Client: The target is a DUF1844 domain-containing protein from an Armatimonadota bacterium.

Target sequence: MANEQQARPADVNEILMEMTQLMATMAWQKMGLQPDMATGQIHKDVQQAKTAVDVAAALAGFLEPQLDDDDRRQLRNMVSDLRINYVQQAGEGR

Starting binder: QFFRRSSLSRLLRRYQERLYELVLEQLREADGGEGEDAEERRELSERFLKHLRFTDRIIEKFAARDAEAEEQ

In silico complex, binder last:
Amino acid sequence: MANEQQARPADVNEILMEMTQLMATMAWQKMGLQPDMATGQIHKDVQQAKTAVDVAAALAGFLEPQLDDDDRRQLRNMVSDLRINYVQQAGEGR
Amino acid sequence: QFFRRSSLSRLLRRYQERLYELVLEQLREADGGEGEDAEERRELSERFLKHLRFTDRIIEKFAARDAEAEEQ
């Protein structure tokens, strides 16, 4: 039965921001700029990094209308950093 | 204070705790190094930490919004 006595409904935007954080973190790790969470070692994989960057950017896009101007700008800066870092890390190997 | 949001929230909090531990360790290792590589690693880790703290703050804002709406 899905009808329960929760204190309050989960906020989609809260979950969406958590998912964005997860994907952004994975992108940093797969770019080789932070260690892999499971091994504690650098495991660069630029193909997976691209997927994580693209997903983080898409999720962030749904959050932007929900944020005030300062937070929206900061979220855009975070996504811009992901894209710049990805281009650098993917272009380094040619 | 409320703390029983969901099993997912507990997992994410544990994940976040380990993320902070890892990035702080990276910063300590960079402080022990020298040269351009150590400086670059420090700068990247600080930028990652800034984004991590920012996203945490936004998560907290959304969580607090639900509690505030209920009180009024």

Consultant: All structures and effects on binding here are computed predictions, not measurements.

Client: Is changing the binder's Gly35 to Ser bad news for binding?

Consultant: No, it is predicted to be neither good nor bad. Neither residue makes lasting contact with the target from this loop. The starting design remains the running best.

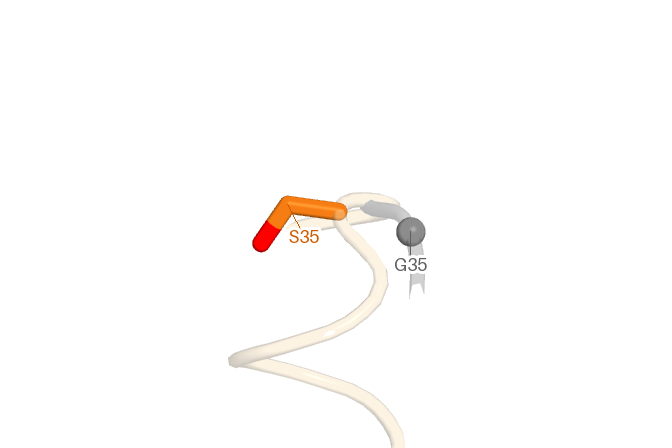
Gly35 to Ser, with old side chains gray, new ones orange and target residues blue, though none is close enough to draw here. Each close-up shows one of several predicted models, with close polar atoms joined by dashes; the text goes by what most predictions agree on, which may be fewer bonds.

Client: How do Gln26 to Ile, His51 to Arg and Phe62 to Tyr together affect recognition of the target?

Consultant: Predicted recognition suffers badly. The binder shifts, and position 26 leaves the target's Pro35. Arg51 trades the target's Met78 and Asp81 for Gln21 and Trp28. Tyr62 hydrogen-bonds to the target's Asp68 backbone and Asp71, but abandons Asn13, Glu14, Met17 and Leu63. The new bonds apparently cannot repay the lost fit, though no single change can be blamed. All are dropped.

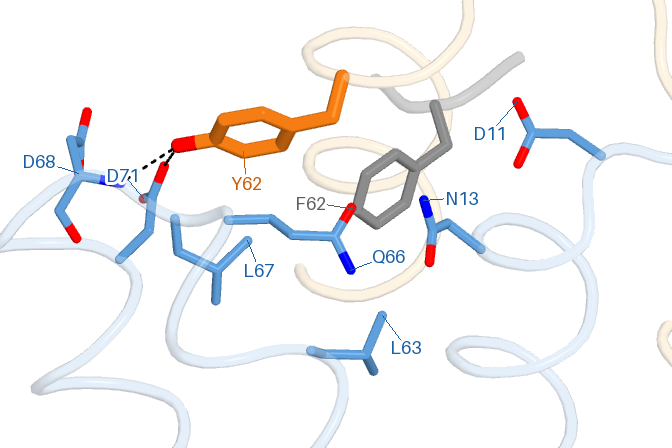
Phe62 to Tyr, with target residues including Asn13, Leu63, Asp68 and Asp71.

Client: Does binding get worse or better with Tyr15 to Leu plus Ile59 to Met?

Consultant: Worse, the predictions say. Leu15 keeps the target's Met37 but loses Leu22. Met59 adds the target's Gln21 to Met17 and Glu18, while the binder's Phe62 loses Met17 and its Arg5 and Arg57 lose salt bridges. The longer, flexible methionine may unsettle its neighbours. Neither change stays.

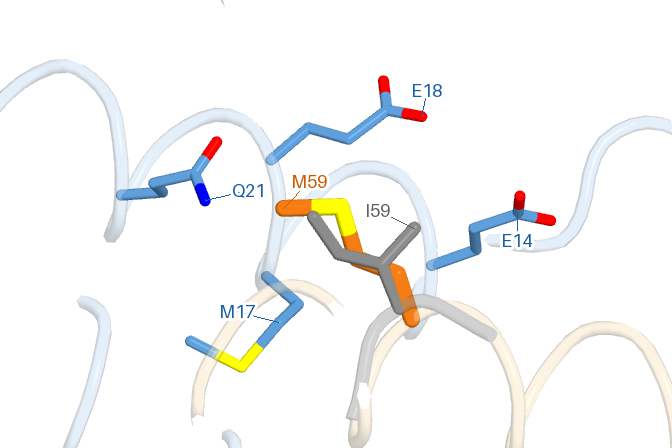
Ile59 to Met, beside the target's Glu14, Met17, Glu18 and Gln21.

Client: What is the expected affinity change for Leu8 to Phe with Asp66 to Ala?

Consultant: A predicted increase. Asp66, on the binder's second helix, sat near the target's negative Asp11 and Glu14. Ala66 rests against Asp11, and the binder's Ala63 and Glu70 now reach the target's Glu14 and Pro9. Phe8 finds no stable contact here, so relief of charge repulsion is the likelier cause, though it is not isolated. This becomes the running best.

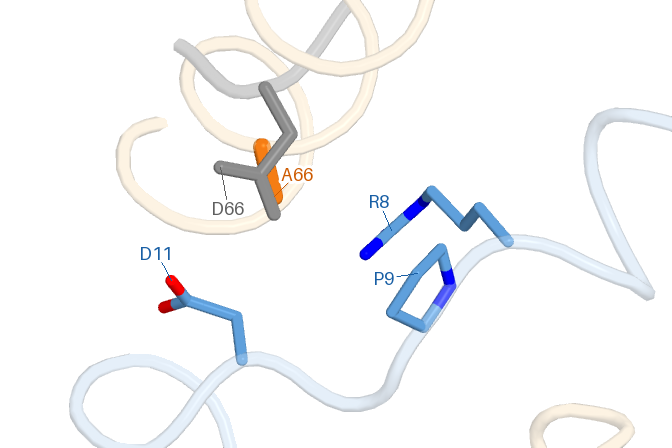
Asp66 to Ala, near the target's Arg8, Pro9 and Asp11.

Client: Is the binder improved by Thr55 to Ser?

Consultant: It appears not; modelled binding holds level. Serine keeps the hydrogen bond to the target's Gln21 but, lacking threonine's methyl, loses Met17 and Met78. The binder's Phe54 picks up Met78, perhaps compensating. Thr55 stays.

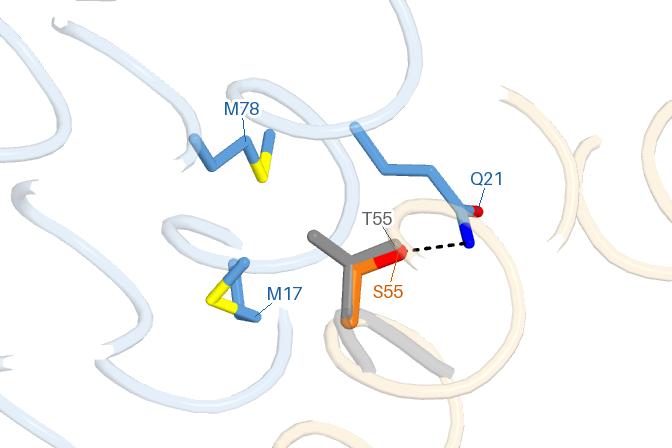
Thr55 to Ser, with the target's Met17, Gln21 and Met78.

Client: Is Phe3 to Lys with Leu44 to Ala an upgrade?

Consultant: No, more of a predicted sidegrade. Lys3, in the binder's opening loop, gains contact with the target's Arg8. Ala44 only grazes the target's Trp28, which leucine leaned on, so that contact seems dispensable. Neither is kept.

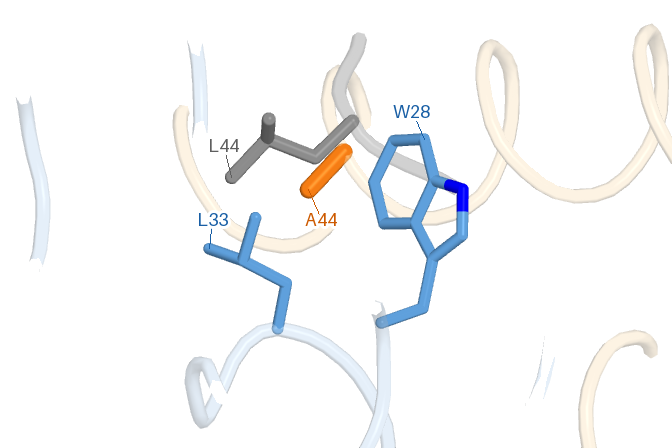
Leu44 to Ala, beside the target's Trp28 and Leu33.

Client: Are Val23 to Ile, Phe48 to Tyr and Asp56 to His bad news?

Consultant: Yes, together they are predicted to weaken binding. Tyr48 retains the target's Thr25, Trp28 and Gln34 and adds a hydrogen bond to Thr25. Ile23 loses a faint touch on the target's Gln34, and His56, like aspartate, only skims Gln21. Elsewhere the binder lets go of the target's Pro35 at position 22 and Glu14 at position 63. These contacts identify no culprit, and the set is discarded.

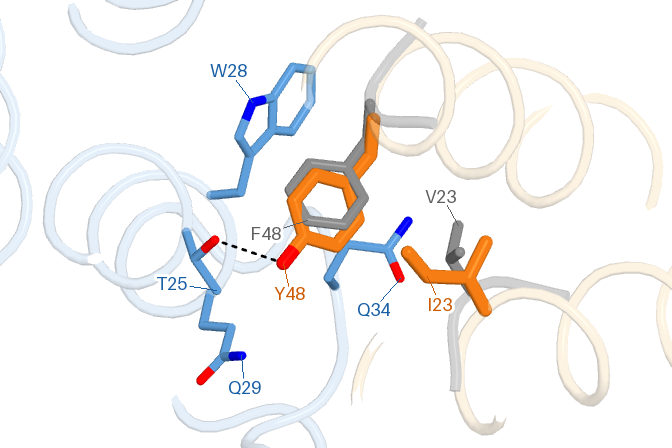
Phe48 to Tyr and Val23 to Ile, with the target's Thr25, Trp28, Gln29 and Gln34.

Client: What do Tyr15 to Ile and Asp56 to Asn do to recognition?

Consultant: It looks essentially the same in the prediction. Ile15 hardly reaches the target's Leu22 and Met37, which tyrosine covered, while Asn56 gains a hydrogen bond to the target's Gln21. These may cancel, or both may be minor. The running best stands.

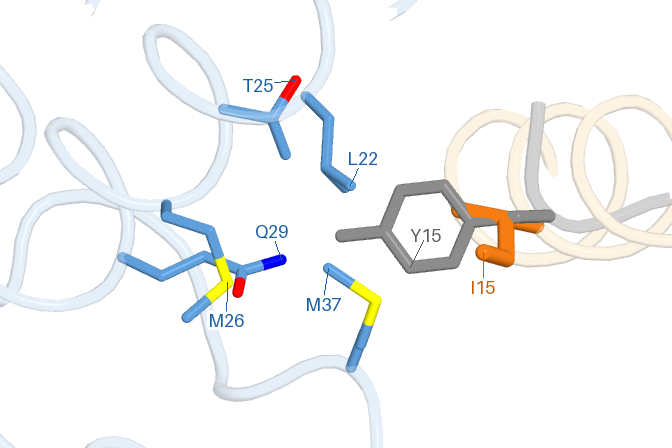
Tyr15 to Ile, with target residues including Leu22 and Met37.

Client: Is binding worse or better with Leu19 to Ala?

Consultant: Better, according to the prediction, despite lost contact. Leucine, on the binder's first helix, pressed against the target's Thr25 and Met37; alanine just brushes Thr25. The binder's Val23 now settles against the target's Gln34, although its Leu52 leaves Gln21. Perhaps leucine crowded this spot and a smaller side chain lets the helix seat better. Ala19 joins the running best.

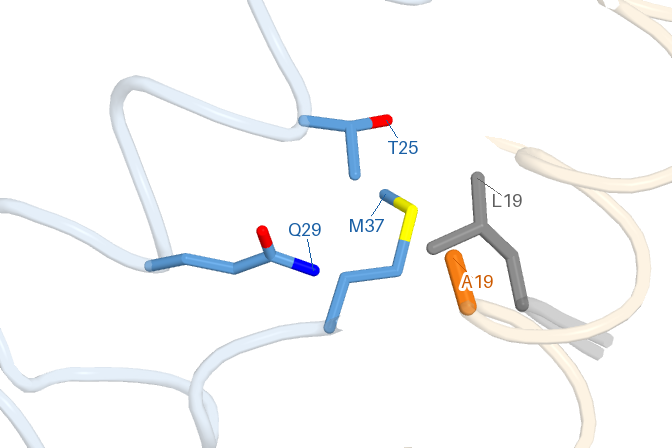
Leu19 to Ala, near the target's Thr25, Gln29 and Met37.

Client: What affinity change is expected from Arg4 to Glu with Phe8 to Tyr?

Consultant: None to speak of is predicted. Arg4 only grazed the target's Glu4 and Ala7, and glutamate holds nothing. Phe8, which by now lies against the target's Ile15, adds Ala10 as tyrosine. These contacts seem marginal, and neither change is adopted.

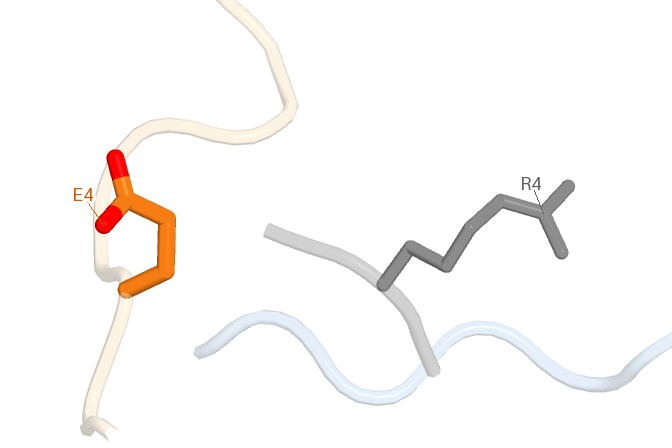
Arg4 to Glu, with the old binder laid onto the new pose and no target residue close enough to draw.

Client: Is the binder improved by Phe62 to Leu?

Consultant: It appears not; computed binding barely moves. Leucine keeps the target's Asn13, Glu14 and Met17 but gives up Leu63, Gln66 and Leu67. The first group, which Tyr62 lost, may therefore matter more. Phe62 stays.

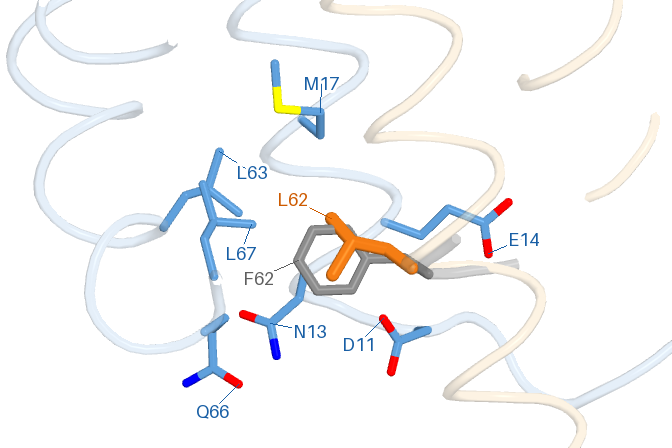
Phe62 to Leu, among target residues including Asn13, Glu14, Met17 and Leu67.

Client: Is combining Gly32 to Lys, Phe48 to Tyr and Ala63 to Gly an upgrade?

Consultant: No, a sidegrade in the model. Position 32 stays clear of the target, Tyr48 again hydrogen-bonds to the target's Thr25, and Gly63, without a methyl, loosens contact with the target's Glu14. None carries forward.

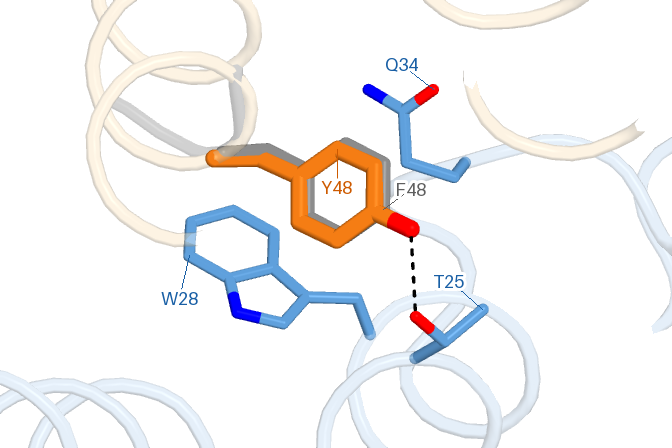
Phe48 to Tyr, with the target's Thr25, Trp28 and Gln34.

Client: Are Ser7 to Pro, Phe8 to Ile and Leu12 to Phe bad news?

Consultant: No, they are predicted to be good news. Leu12 was touching only the target's Glu18; the larger Phe12 also covers the hydrophobic Met19 and Leu22. Pro7 and Ile8 make no lasting contact, but the binder's Phe3 now meets the target's Gln6 and Arg8, and its Arg4 forms a backbone hydrogen bond with Gln6. Fuller packing and a proline-steadied helix start could both contribute. All three enter the running best.

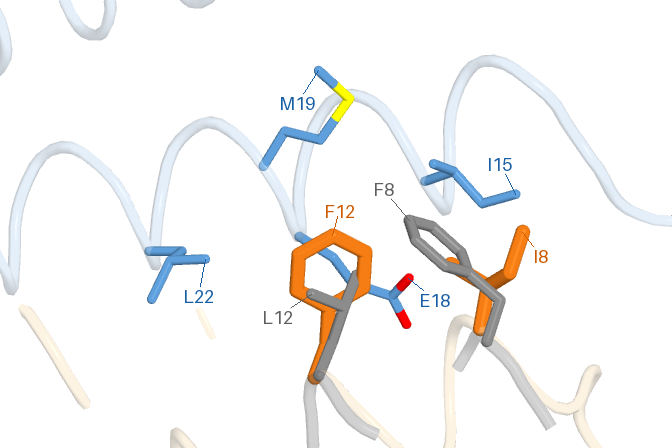
Leu12 to Phe and Phe8 to Ile, with the target's Ile15, Glu18, Met19 and Leu22.

Client: How does recognition respond to Ser9 to Ala, Arg18 to Tyr and Ala63 to Tyr?

Consultant: It suffers in the prediction. Ala9 cannot make serine's hydrogen bond to the target's Glu18. Tyr18 still touches the target's Met37 but loses arginine's bond to its backbone, and Tyr63 merely retains the target's Glu14. The binder's Ser45 and Arg57 also lose polar partners. Those lost bonds plausibly explain the drop, and the changes are set aside.

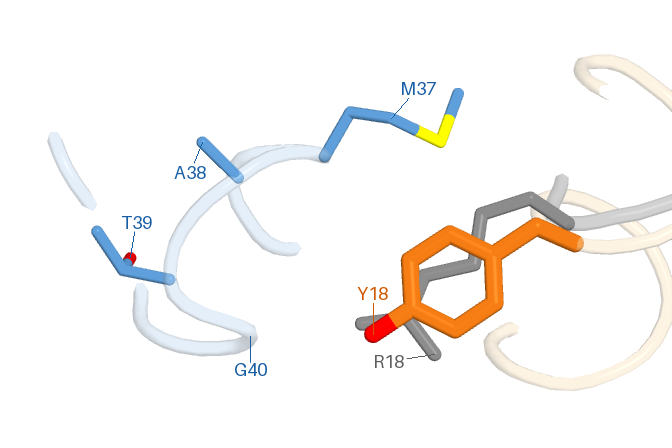
Arg18 to Tyr, beside the target's Met37, Ala38, Thr39 and Gly40.

Client: Does binding get worse or better with Phe48 to Tyr alone?

Consultant: Most likely neither, by the prediction. The hydroxyl again bonds to the target's Thr25, while the binder's Arg57 and Arg65 lose bonds to the target's Asp71 and Gln66. Tyrosine seems tolerated, so its earlier setback more probably involved Ile23, His56 or the combination. Phe48 stays.

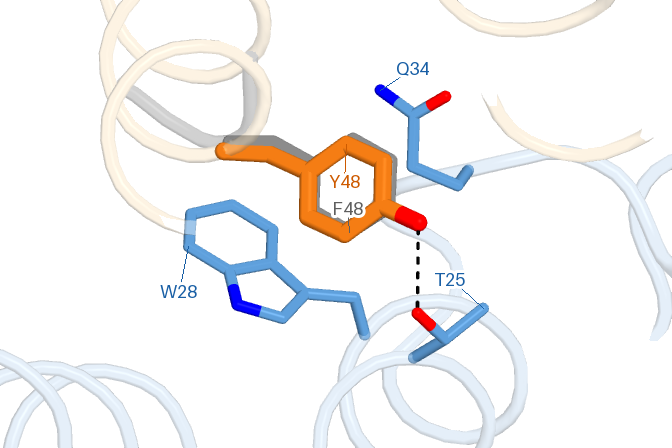
Phe48 to Tyr, next to the target's Thr25, Trp28 and Gln34.

Client: What is the expected affinity change for Gln26 to Asp, Arg47 to Asn and Phe48 to Ile?

Consultant: Essentially none is expected. Asp26 trades the target's Pro35 for a hydrogen bond to Gln34. Asn47 leaves the target's Trp28 and replaces a salt bridge to Asp81 with a hydrogen bond. Ile48 loses the target's Thr25 but keeps Trp28 and Gln34. This region seems adaptable, and the running best is unchanged.

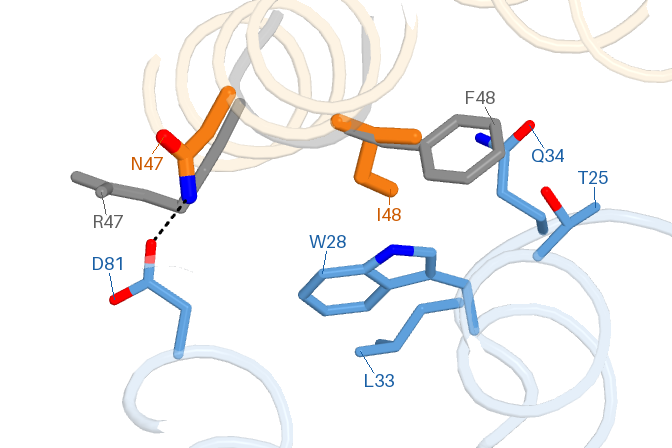
Phe48 to Ile and Arg47 to Asn, with target residues including Trp28, Gln34 and Asp81.

Client: Is the binder improved by Tyr15 to Leu alone?

Consultant: It appears not; predicted binding is similar. Leucine keeps the target's Met37 and here reaches Leu22, so the ring seems unnecessary. That casts suspicion on Met59 in the earlier pair, although the surrounding binder now differs. Tyr15 stays.

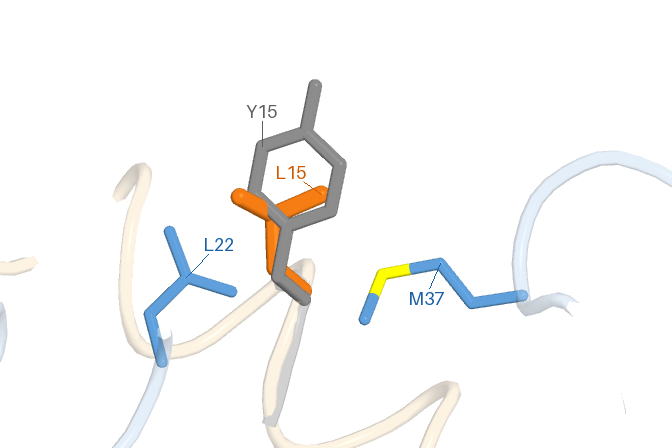
Tyr15 to Leu, with the target's Leu22 and Met37.

Client: Is Leu44 to Ala with His51 to Gln an upgrade?

Consultant: No, the model makes it a sidegrade. Ala44 touches the target's Trp28 and Leu33. Gln51 keeps the target's Met78 and swaps histidine's hydrogen bond to Asp81 for one to Trp28, apparently a fair exchange. Neither is retained.

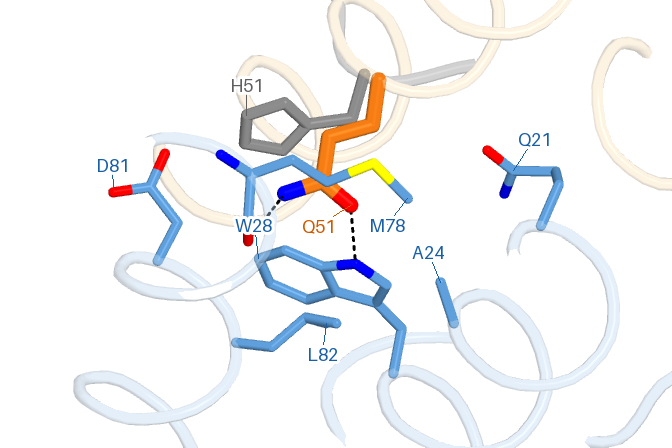
His51 to Gln, with target residues including Trp28, Met78 and Asp81.

Client: Are Phe3 to Pro, Gln16 to Asn and Phe54 to Met bad news?

Consultant: No, neither good nor bad, as predicted. Pro3 keeps the target's Arg8 but loses Gln6, and Asn16 hydrogen-bonds to the target's Gln21, which glutamine rested against. Met54 keeps the target's Gln74 and Leu75 and trades Asp71 for Met78, suggesting that another sizeable hydrophobic residue can serve. The running best stands.

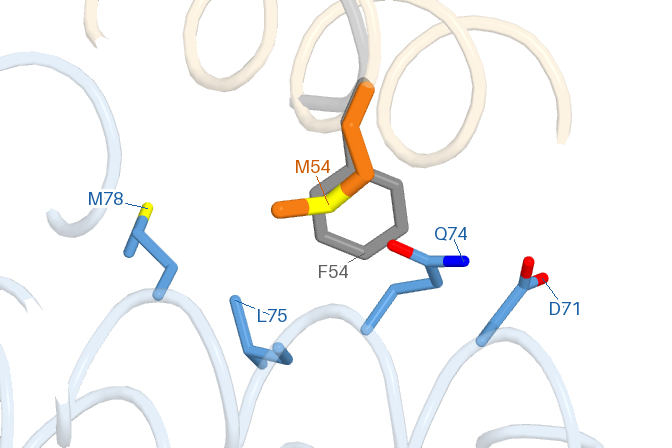
Phe54 to Met, with the target's Asp71, Gln74, Leu75 and Met78.

Client: Which design is best overall?

Consultant: The one carrying Ser7 to Pro, Leu8 to Ile, Leu12 to Phe, Leu19 to Ala and Asp66 to Ala. It is predicted to bind far better than the start, with a confidently modelled interface.

Final binder: QFFRRSPISRLFRRYQERAYELVLEQLREADGGEGEDAEERRELSERFLKHLRFTDRIIEKFAARAAEAEEQ

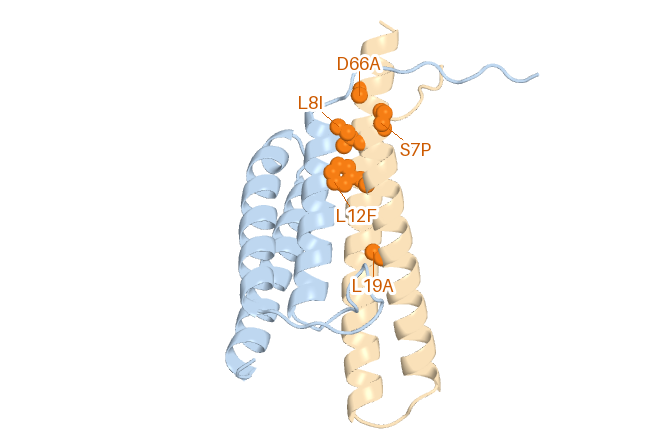
The final complex, target pale blue and binder pale orange, with side chains that differ from the start as orange spheres.

Client: What does this target want from a binder?

Consultant: The predictions favor a largely hydrophobic face on the second helix. The binder's Ile58, Ile59 and Phe62 gather around the target's Met17, Phe54 covers Leu75, and Phe48 meets Trp28. Leucine can serve at 62, and tyrosine at 48. Binder positions 51 and 55 suit hydrogen-bonding side chains, and Lys61 complements the target's Asp68 and Asp71.

On the first helix, they favor a small residue at 19, the clearest single gain. Grouped changes also support a large hydrophobic residue at 12 over the target's Met19 and Leu22, and keeping the hydrogen bonds from the binder's Ser9 and Arg18.

They suggest avoiding negative charge at 66, near the target's Asp11 and Glu14. Arg51, Met59 and Tyr62 deserve caution too, though each appears only alongside other changes. An extra hydrogen bond, as Tyr48 shows, need not improve predicted binding.